# Reading a Nanobody Interface with a DUF6314 Protein

Our starting design is a nanobody that lays its CDR2 along a strand of the target, a DUF6314 domain-containing protein, with further contacts from CDR1, CDR3 and the framework. Every structure and binding outcome here is a computer prediction, with nothing measured at the bench.

Target sequence: MTLGQQDFAGTWQIARQIDDRHAGQRDTFAGHAVLTPDGADGLRYHETGVLRLGDGQGFRAERVYLWTFGADGIAVRFSDGREFHTFAPDGMAAGTDHPCGADYYRVTYDFTRWPAWQSVWNVTGPAKNYTMTSAYRRG

Starting nanobody: QLQLVESGGGLVQAGGSMRLSCAASRNIIFSSMGWHRQAPGKQRELVAKILDDILIYADSVKGRFTISRDNTKNTVYLQMNSLKVEDTAVYYCAAQPSDTRRTYWGQGTQVTVSS

Predicted starting complex, target first:
Amino acid sequence: MTLGQQDFAGTWQIARQIDDRHAGQRDTFAGHAVLTPDGADGLRYHETGVLRLGDGQGFRAERVYLWTFGADGIAVRFSDGREFHTFAPDGMAAGTDHPCGADYYRVTYDFTRWPAWQSVWNVTGPAKNYTMTSAYRRG
Amino acid sequence: QLQLVESGGGLVQAGGSMRLSCAASRNIIFSSMGWHRQAPGKQRELVAKILDDILIYADSVKGRFTISRDNTKNTVYLQMNSLKVEDTAVYYCAAQPSDTRRTYWGQGTQVTVSS
């Protein structure tokens, strides 16, 4: 089932685990994302929470993306408007790959258990080798 | 190989604002960039960091400090608002380029907050 702008709008709880094979540690993030209208066809994605590196102390962390809904899916941009990736909000979906300097970012989304959904990022590079799994549920 | 030059420090009254800048000698778009500080008699601590698209803040400065980056100028900024005497420290710019594990440090700039 293809999900639309109104399906994503609102507040989502996030549980995230980062298996960082380069650093040899597991990091975690717990927080929420608030998706609010941003023009006629968009949502502003604002994520805030606590990032814990290994067994260390937590830090406040945040990030912002701009989502644009179109006929072929959702285009995601960084907060400064630079393109990031595109994905289809349907079933198990691979987003478009994102090369970034010497690093390479690949994502898969899973919407098959809506309203629970998840993303899995696999990131490789000369000094990066991690998998980041983010689980979303309505908050 | 990477040089970092801080500027913008100085004396400011409590409640005031100040912006620190850190100019990098080469492209920083793929680097982790941040600010640390060291008060007299204390260990150096993270203040704020940009890790790819994530902004990370120490609890003590959240809501008062904002980190940002201008990739066209290879510069990272720390906007400090609602300054407190406890923010008095030497502030250091730090960078870790994506192609190395090495952290590069600036020489530091003094920030003094008077009551």
């Amino acid at each position: 089932m293809t999900l639309g702008q109104q399906d994503f709008a609102g507040t989502w709880q996030i549980a995230r685990q980062i298996d960082d094979r380069h650093a040899g540690q597991r990091d975690t993030f717990a927080g929420h994302a608030v998706l609010t209208p941003d023009g006629a066809d968009g949502l502003r994605y604002h994520e805030t929470g606590v990032l814990r590196l290994g067994d260390g102390q937590g830090f406040r962390a945040e990030r912002v993306y701009l989502w644009t809904f179109g006929a072929d899916g959702i285009a995601v941009r960084f907060s400064d408007g630079r393109e990031f990736h595109t994905f289809a909000p349907d079933g198990m979906a691979a987003g478009t790959d994102h090369p970034c300097g010497a690093d390479y970012y690949r994502v898969t989304y899973d919407f098959t258990r809506w309203p629970a959904w998840q993303s899995v990022w696999n990131v490789t590079g000369p000094a990066k080798n991690y998998t980041m799994t983010s689980a979303y549920r309505r908050g | 190989q990477l040089q970092l030059v801080e500027s913008g420090g100085g004396l400011v009254q409590a409640g005031g604002s100040m912006r620190l800048s850190c100019a990098a000698s080469r492209n920083i778009i793929f680097s982790s960039m941040g600010w640390h500080r060291q008060a007299p008699g204390k260990q150096r601590e993270l203040v704020a960091k940009i890790l790819d698209d994530i902004l990370i803040y120490a609890d003590s400065v959240k809501g008062r400090f904002t980190i940002s980056r201008d990739n066209t100028k290879n510069t990272v900024y720390l906007q400090m608002n609602s300054l407190k005497v406890e923010d008095t420290a030497v502030y250091y710019c730090a960078a870790q380029p994506s192609d190395t594990r090495r952290t590069y440090w600036g020489q530091g700039t003094q920030v003094t907050v008077s009551s």

Residues are numbered sequentially along each chain, not by an antibody scheme. The binder's Leu55 and Tyr57 make backbone-to-backbone hydrogen bonds with target Glu62 and Arg60. Also in CDR2, Asp52 and Asp53 form salt bridges with target Lys128 and Arg63. From CDR1, Ile29 meets target Arg82 and Phe30 covers target Cys100 and Gly101, while Arg101 of CDR3 hydrogen-bonds to target His22.

Each variant is built on, and compared with, the best design so far, which we call the reference.

## L51V/I54V

Does predicted binding go up, go down or stay flat after L51V/I54V? Up. Binder position 51 has no lasting target contact with either side chain, and position 54 only grazes target Ala61, Glu62 and Arg63. Binder Ile56 even loses touch with target Leu51, so the contacts do not explain the gain. This variant becomes the reference.

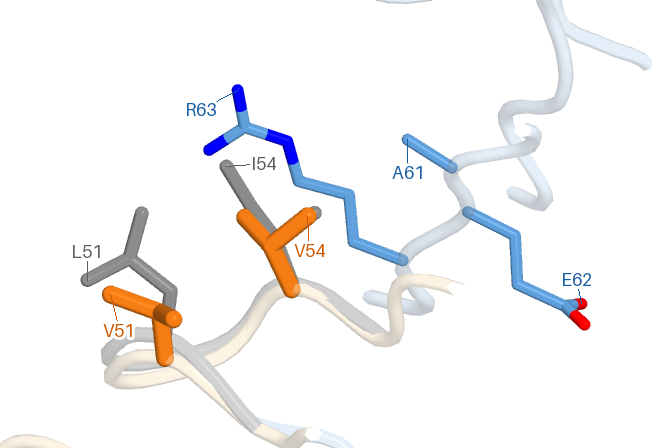
I54V and L51V are shown with old side chains in gray, new ones in orange, and target Ala61, Glu62 and Arg63 in blue. Only one of the repeated predictions is pictured each time, with dashes for its possible hydrogen bonds; some don't hold up in repeat predictions, and the text doesn't count them.

## I56Q/D99L

How would you sum up the predicted effect of I56Q/D99L? A steep decline. In the reference, binder Ile56 rests against target Phe59, and Asp99 in CDR3 brushes target Pro126. The variant cannot be placed reliably, so we have no new contacts to read. Polar glutamine may be a poor partner for the phenylalanine ring, but either mutation could be responsible. The reference stands.

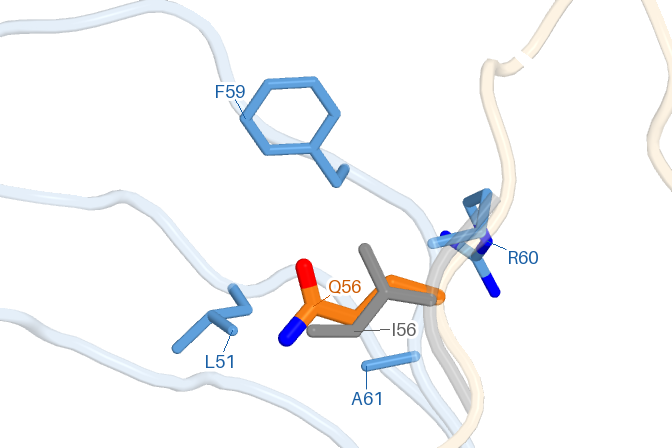
I56Q is shown with target Leu51, Phe59, Arg60 and Ala61.

## D52W/Y57M

Would you expect D52W/Y57M to help the binder engage? No, it is predicted to hinder engagement badly. Binder Asp52 sits near the like charge of target Asp103, but hydrogen-bonds to Tyr105 and pairs with Lys128. Tryptophan trades these for contacts with target Phe78, Arg82 and Cys100. Binder Met57 keeps the backbone bond, while CDR3 rearranges its contacts. Perhaps the rigid ring fits too poorly to repay the lost polar bonds. We keep neither mutation.

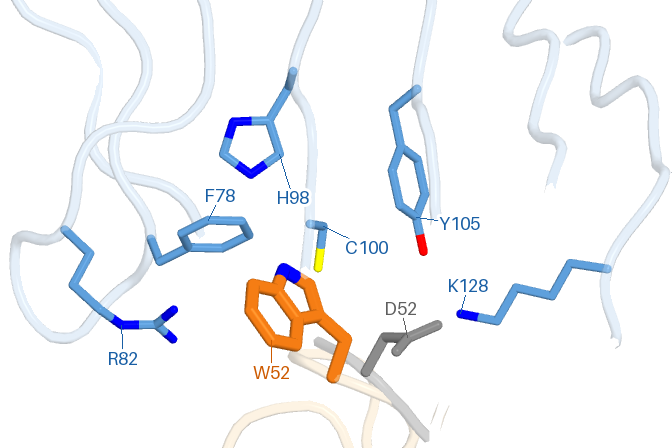
D52W is shown with target Phe78, Arg82, His98, Cys100, Tyr105 and Lys128.

## Y57T/R101N

Up, down or flat: where does Y57T/R101N take modelled binding? Roughly flat. Binder Thr57 retains the backbone bond to target Arg60, and Asn101 still hydrogen-bonds to target His22, though without arginine's packing. The preserved bonds may be why smaller side chains suffice here. The reference is unchanged.

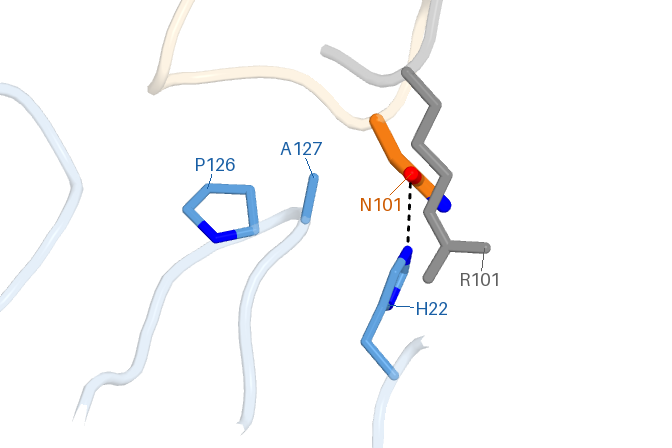
R101N is shown with target His22, Pro126 and Ala127.

## D52Y/L55R

In brief, what does D52Y/L55R do to predicted binding? It weakens it greatly. The nanobody settles differently, with Tyr52 leaving target Tyr105 and Lys128 for Ile18, Tyr130 and Met132, plus hydrogen bonds to Asp20 and Asp27. Binder Arg55 loses the backbone bond to target Glu62 and merely skims the strand. The new contacts apparently cannot replace the original seating, and we stay with the reference.

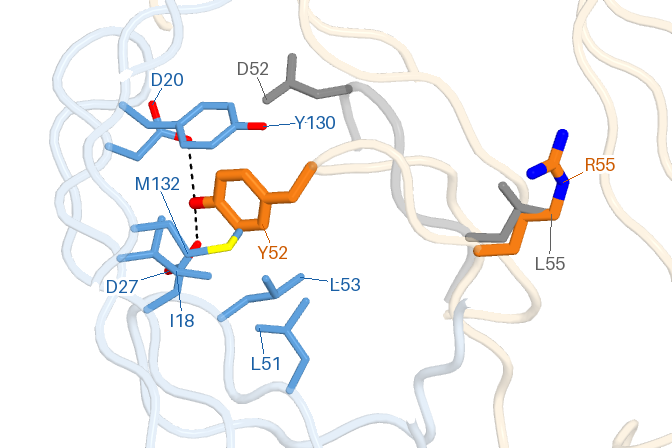
D52Y and L55R are shown with the old binder overlaid on the new pose, alongside target residues including Ile18, Asp20, Asp27, Tyr130 and Met132.

## Y57F/A58V

Should Y57F/A58V help this nanobody hold its target? No, the predicted hold is weaker. Binder Phe57 lacks the tyrosine hydroxyl but keeps the backbone bond to target Arg60, and Val58 loses alanine's faint contact with target Phe59. Such small differences leave the decline unexplained. Both mutations are dropped.

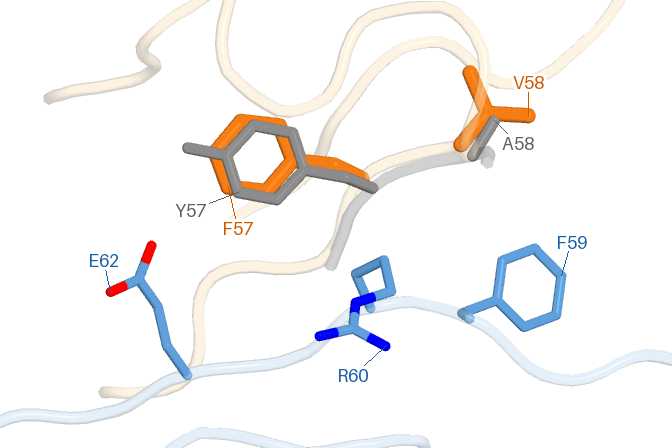
Y57F and A58V are shown with target Phe59, Arg60 and Glu62.

## D53I/L55N

Does computed binding rise, fall or hold after D53I/L55N? It falls sharply. Binder Ile53 lies against target Arg63, Tyr65 and Phe78, but cannot make aspartate's salt bridge to Arg63 or hydrogen bond to Tyr65. Binder Asn55 preserves the contacts with target Glu62. Elsewhere, binder Ile29 and Asn71 gain contacts, while binder Arg69 approaches the like charge of target Arg82. Losing polar bonds at position 53 is a plausible cost, though L55N may contribute. The reference remains.

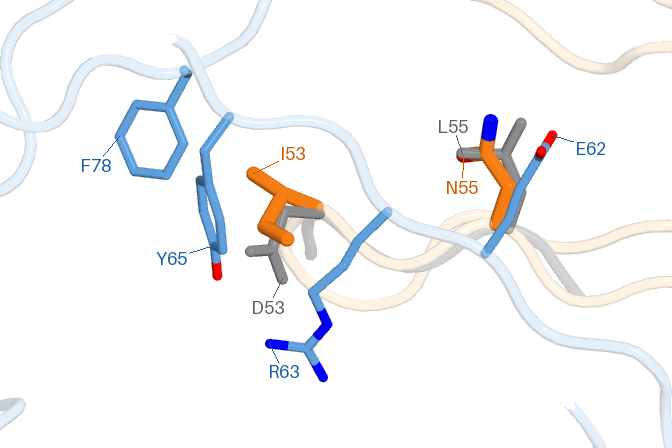
D53I and L55N are shown with target Glu62, Arg63, Tyr65 and Phe78.

## F30H/D53E

What verdict describes the predicted effect of F30H/D53E? Improvement. Binder Phe30 has no stable contact in the current reference, whereas His30 settles on target Cys100 and Gly101. Binder Glu53 stays against target Phe78 but leaves Arg63 and Tyr65 for a salt bridge with Arg82, presumably helped by its extra length.

Binder Ile29 also meets target Arg82, and in CDR3, Ser98 bonds to the backbone of target Ala102 while Arg101 contacts target Ala127. We cannot divide the credit, and both mutations enter the reference.

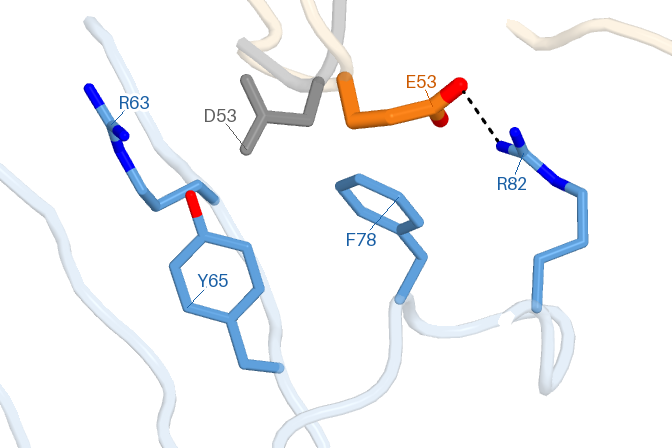
D53E is shown with target Arg63, Tyr65, Phe78 and Arg82.

## L55H/T100F

Would you expect L55H/T100F to aid engagement? No, the prediction is much poorer. Binder His55 keeps the backbone bond to target Glu62 but loses leucine's packing there, and Phe100, like the threonine before it, hardly reaches the target. Binder Ser98 loses its bond to target Ala102, and Arg101 its packing against target His22 and Ala127. Loosening in both loops may explain the drop. Neither mutation is kept.

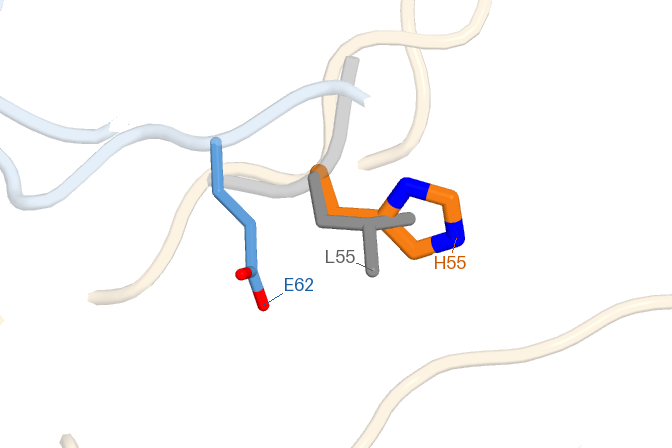
L55H is shown with target Glu62.

## I29L/D52M

Is predicted binding up, down or flat with I29L/D52M? Up. Binder Leu29 contacts target Arg82 just as isoleucine does. Binder Met52 gives up aspartate's hydrogen bond and salt bridge, removes the charge beside target Asp103, and nestles among target Phe78, Phe84, His98, Cys100 and Tyr105. Binder Ser98 also gains packing against target Ala102.

A flexible, nonpolar side chain probably suits this largely aromatic pocket, although D52M is not tested alone. The pair joins the reference.

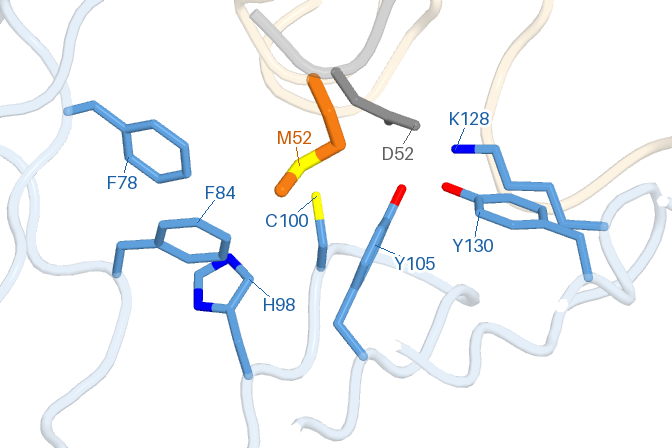
D52M is shown with target Phe78, Phe84, His98, Cys100, Tyr105, Lys128 and Tyr130.

## H30Q/R101A

What is the modelled consequence of H30Q/R101A? Decline. Binder Gln30 keeps target Cys100 but loses Gly101. Binder Ala101 cannot make arginine's hydrogen bond to the backbone of target Pro126 and scarcely reaches Ala127, and binder Ser98 loses its packing. Thinner contact in either loop could account for this. The reference stands.

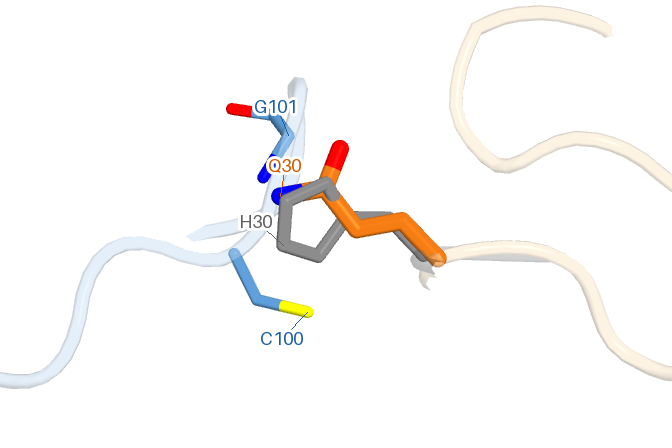
H30Q is shown with target Cys100 and Gly101.

## H30N/Y57N

Is H30N/Y57N likely to help the binder? No, it is expected to hurt considerably. Yet binder Asn30 still touches target Cys100 and Gly101, and Asn57 retains the backbone bond to target Arg60. The contacts offer no explanation for so large a loss. We carry neither mutation forward.

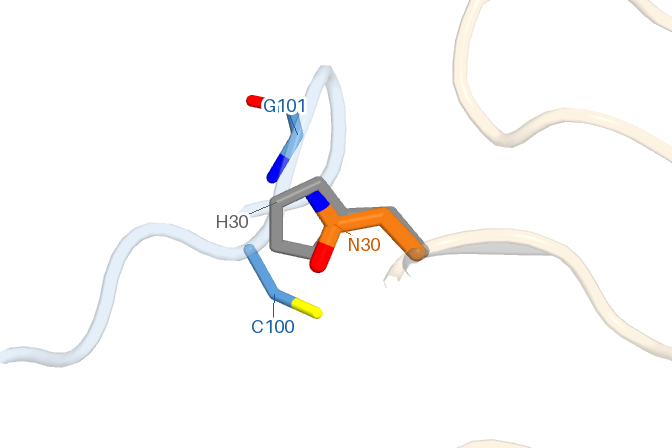
H30N is shown with target Cys100 and Gly101.

## H30I/R101L

Which way, if any, does H30I/R101L move predicted binding? Down. Binder Ile30 loses its hold on target Cys100 and Gly101. Binder Leu101 lies against target His22 and Ala127, but its side chain cannot hydrogen-bond to Pro126. Among other rearrangements, binder Leu29 leaves target Arg82 for Cys100, and Glu53 switches its salt bridge to target Arg63. These substitutes seem not to cover the losses, so the reference stays.

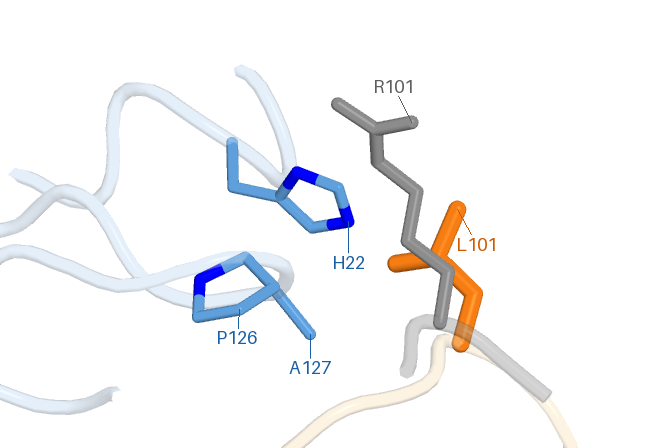
R101L is shown with target His22, Pro126 and Ala127.

## E53Y/A58D

What verdict fits the computed effect of E53Y/A58D? Negligible. Binder Tyr53 keeps target Phe78 and loses the Arg82 salt bridge, but hydrogen-bonds to Asp80, where glutamate faces a like charge. Binder Asp58 adds a hydrogen bond to target Gln57. Gains and losses may roughly cancel, and we retain the reference.

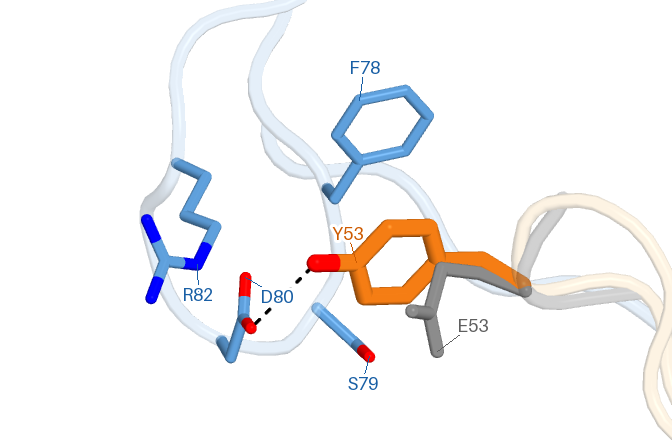
E53Y is shown with target Phe78, Ser79, Asp80 and Arg82.

## L55H/R101Y

Would L55H/R101Y help the nanobody engage? No, it is predicted to hinder. Binder Tyr101 preserves the bond to the backbone of target Pro126 and contacts His22, Pro126 and Ala127, though binder Ser98 loses its packing. Binder His55 again keeps only the backbone bond to target Glu62. That repeated loss casts suspicion on L55H without isolating it. Both mutations are set aside.

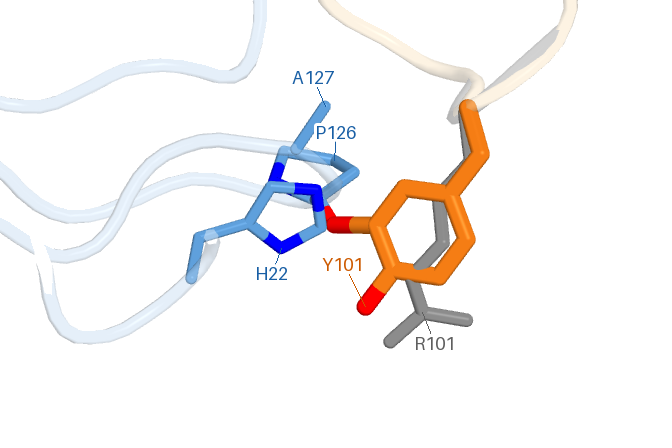
R101Y is shown with target His22, Pro126 and Ala127.

## H30F/M52G

Does modelled binding climb, drop or stay level after H30F/M52G? It drops a long way. Binder Phe30 still covers target Cys100 and Gly101, but Gly52 has no side chain to fill methionine's pocket. Binder Leu29 and Ser98 lose their contacts too, while Glu53 picks up target Tyr65 and Ser79. The emptied pocket is the likeliest cause, perhaps along with a floppier loop. The reference is unchanged.

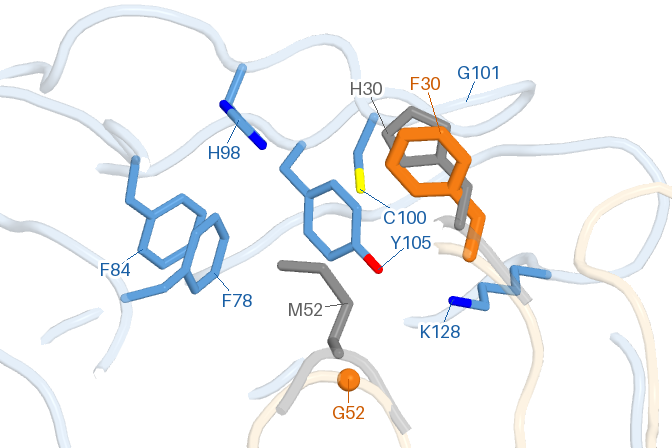
M52G and H30F are shown with target Phe78, Phe84, His98, Cys100, Gly101, Tyr105 and Lys128.

## L51V/I54V with F30H/D53E and I29L/D52M

The best design overall carries I29L/F30H/L51V/D52M/D53E/I54V. Its predicted binding is far better than that of the starting nanobody, and its interface is modelled with confidence.

Final nanobody: QLQLVESGGGLVQAGGSMRLSCAASRNILHSSMGWHRQAPGKQRELVAKIVMEVLIYADSVKGRFTISRDNTKNTVYLQMNSLKVEDTAVYYCAAQPSDTRRTYWGQGTQVTVSS

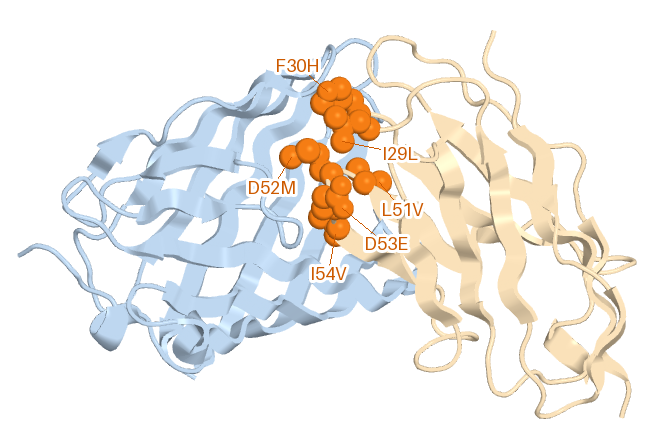
The whole final complex is shown with the target in pale blue, the binder in pale orange, and side chains that differ from the start as orange spheres.

So what does this target want from a binder? Because the mutations come in pairs, each preference is an inference. At binder position 52, the predictions favor a flexible, nonpolar methionine in the pocket around target Phe78, Phe84 and Tyr105. At 53, they favor a side chain that touches target Phe78 while making a polar bond, as glutamate and tyrosine both do.

Along the target strand, they favor backbone pairing through binder positions 55 and 57, with Leu55 against target Glu62 and Ile56 against target Phe59. Around this core, they favor binder Leu29 beside target Arg82, His30 over target Cys100 and Gly101, and Ser98 and Arg101 bonding to the target backbone, although asparagine at 101 is tolerated in an earlier reference.

The predictions argue against glycine or a bulky ring at binder position 52, nonpolar isoleucine at 53, polar replacements for Leu55 or Ile56, and giving up His30. They also counsel care with Tyr57, where only the threonine variant holds level even though every replacement keeps the backbone bond.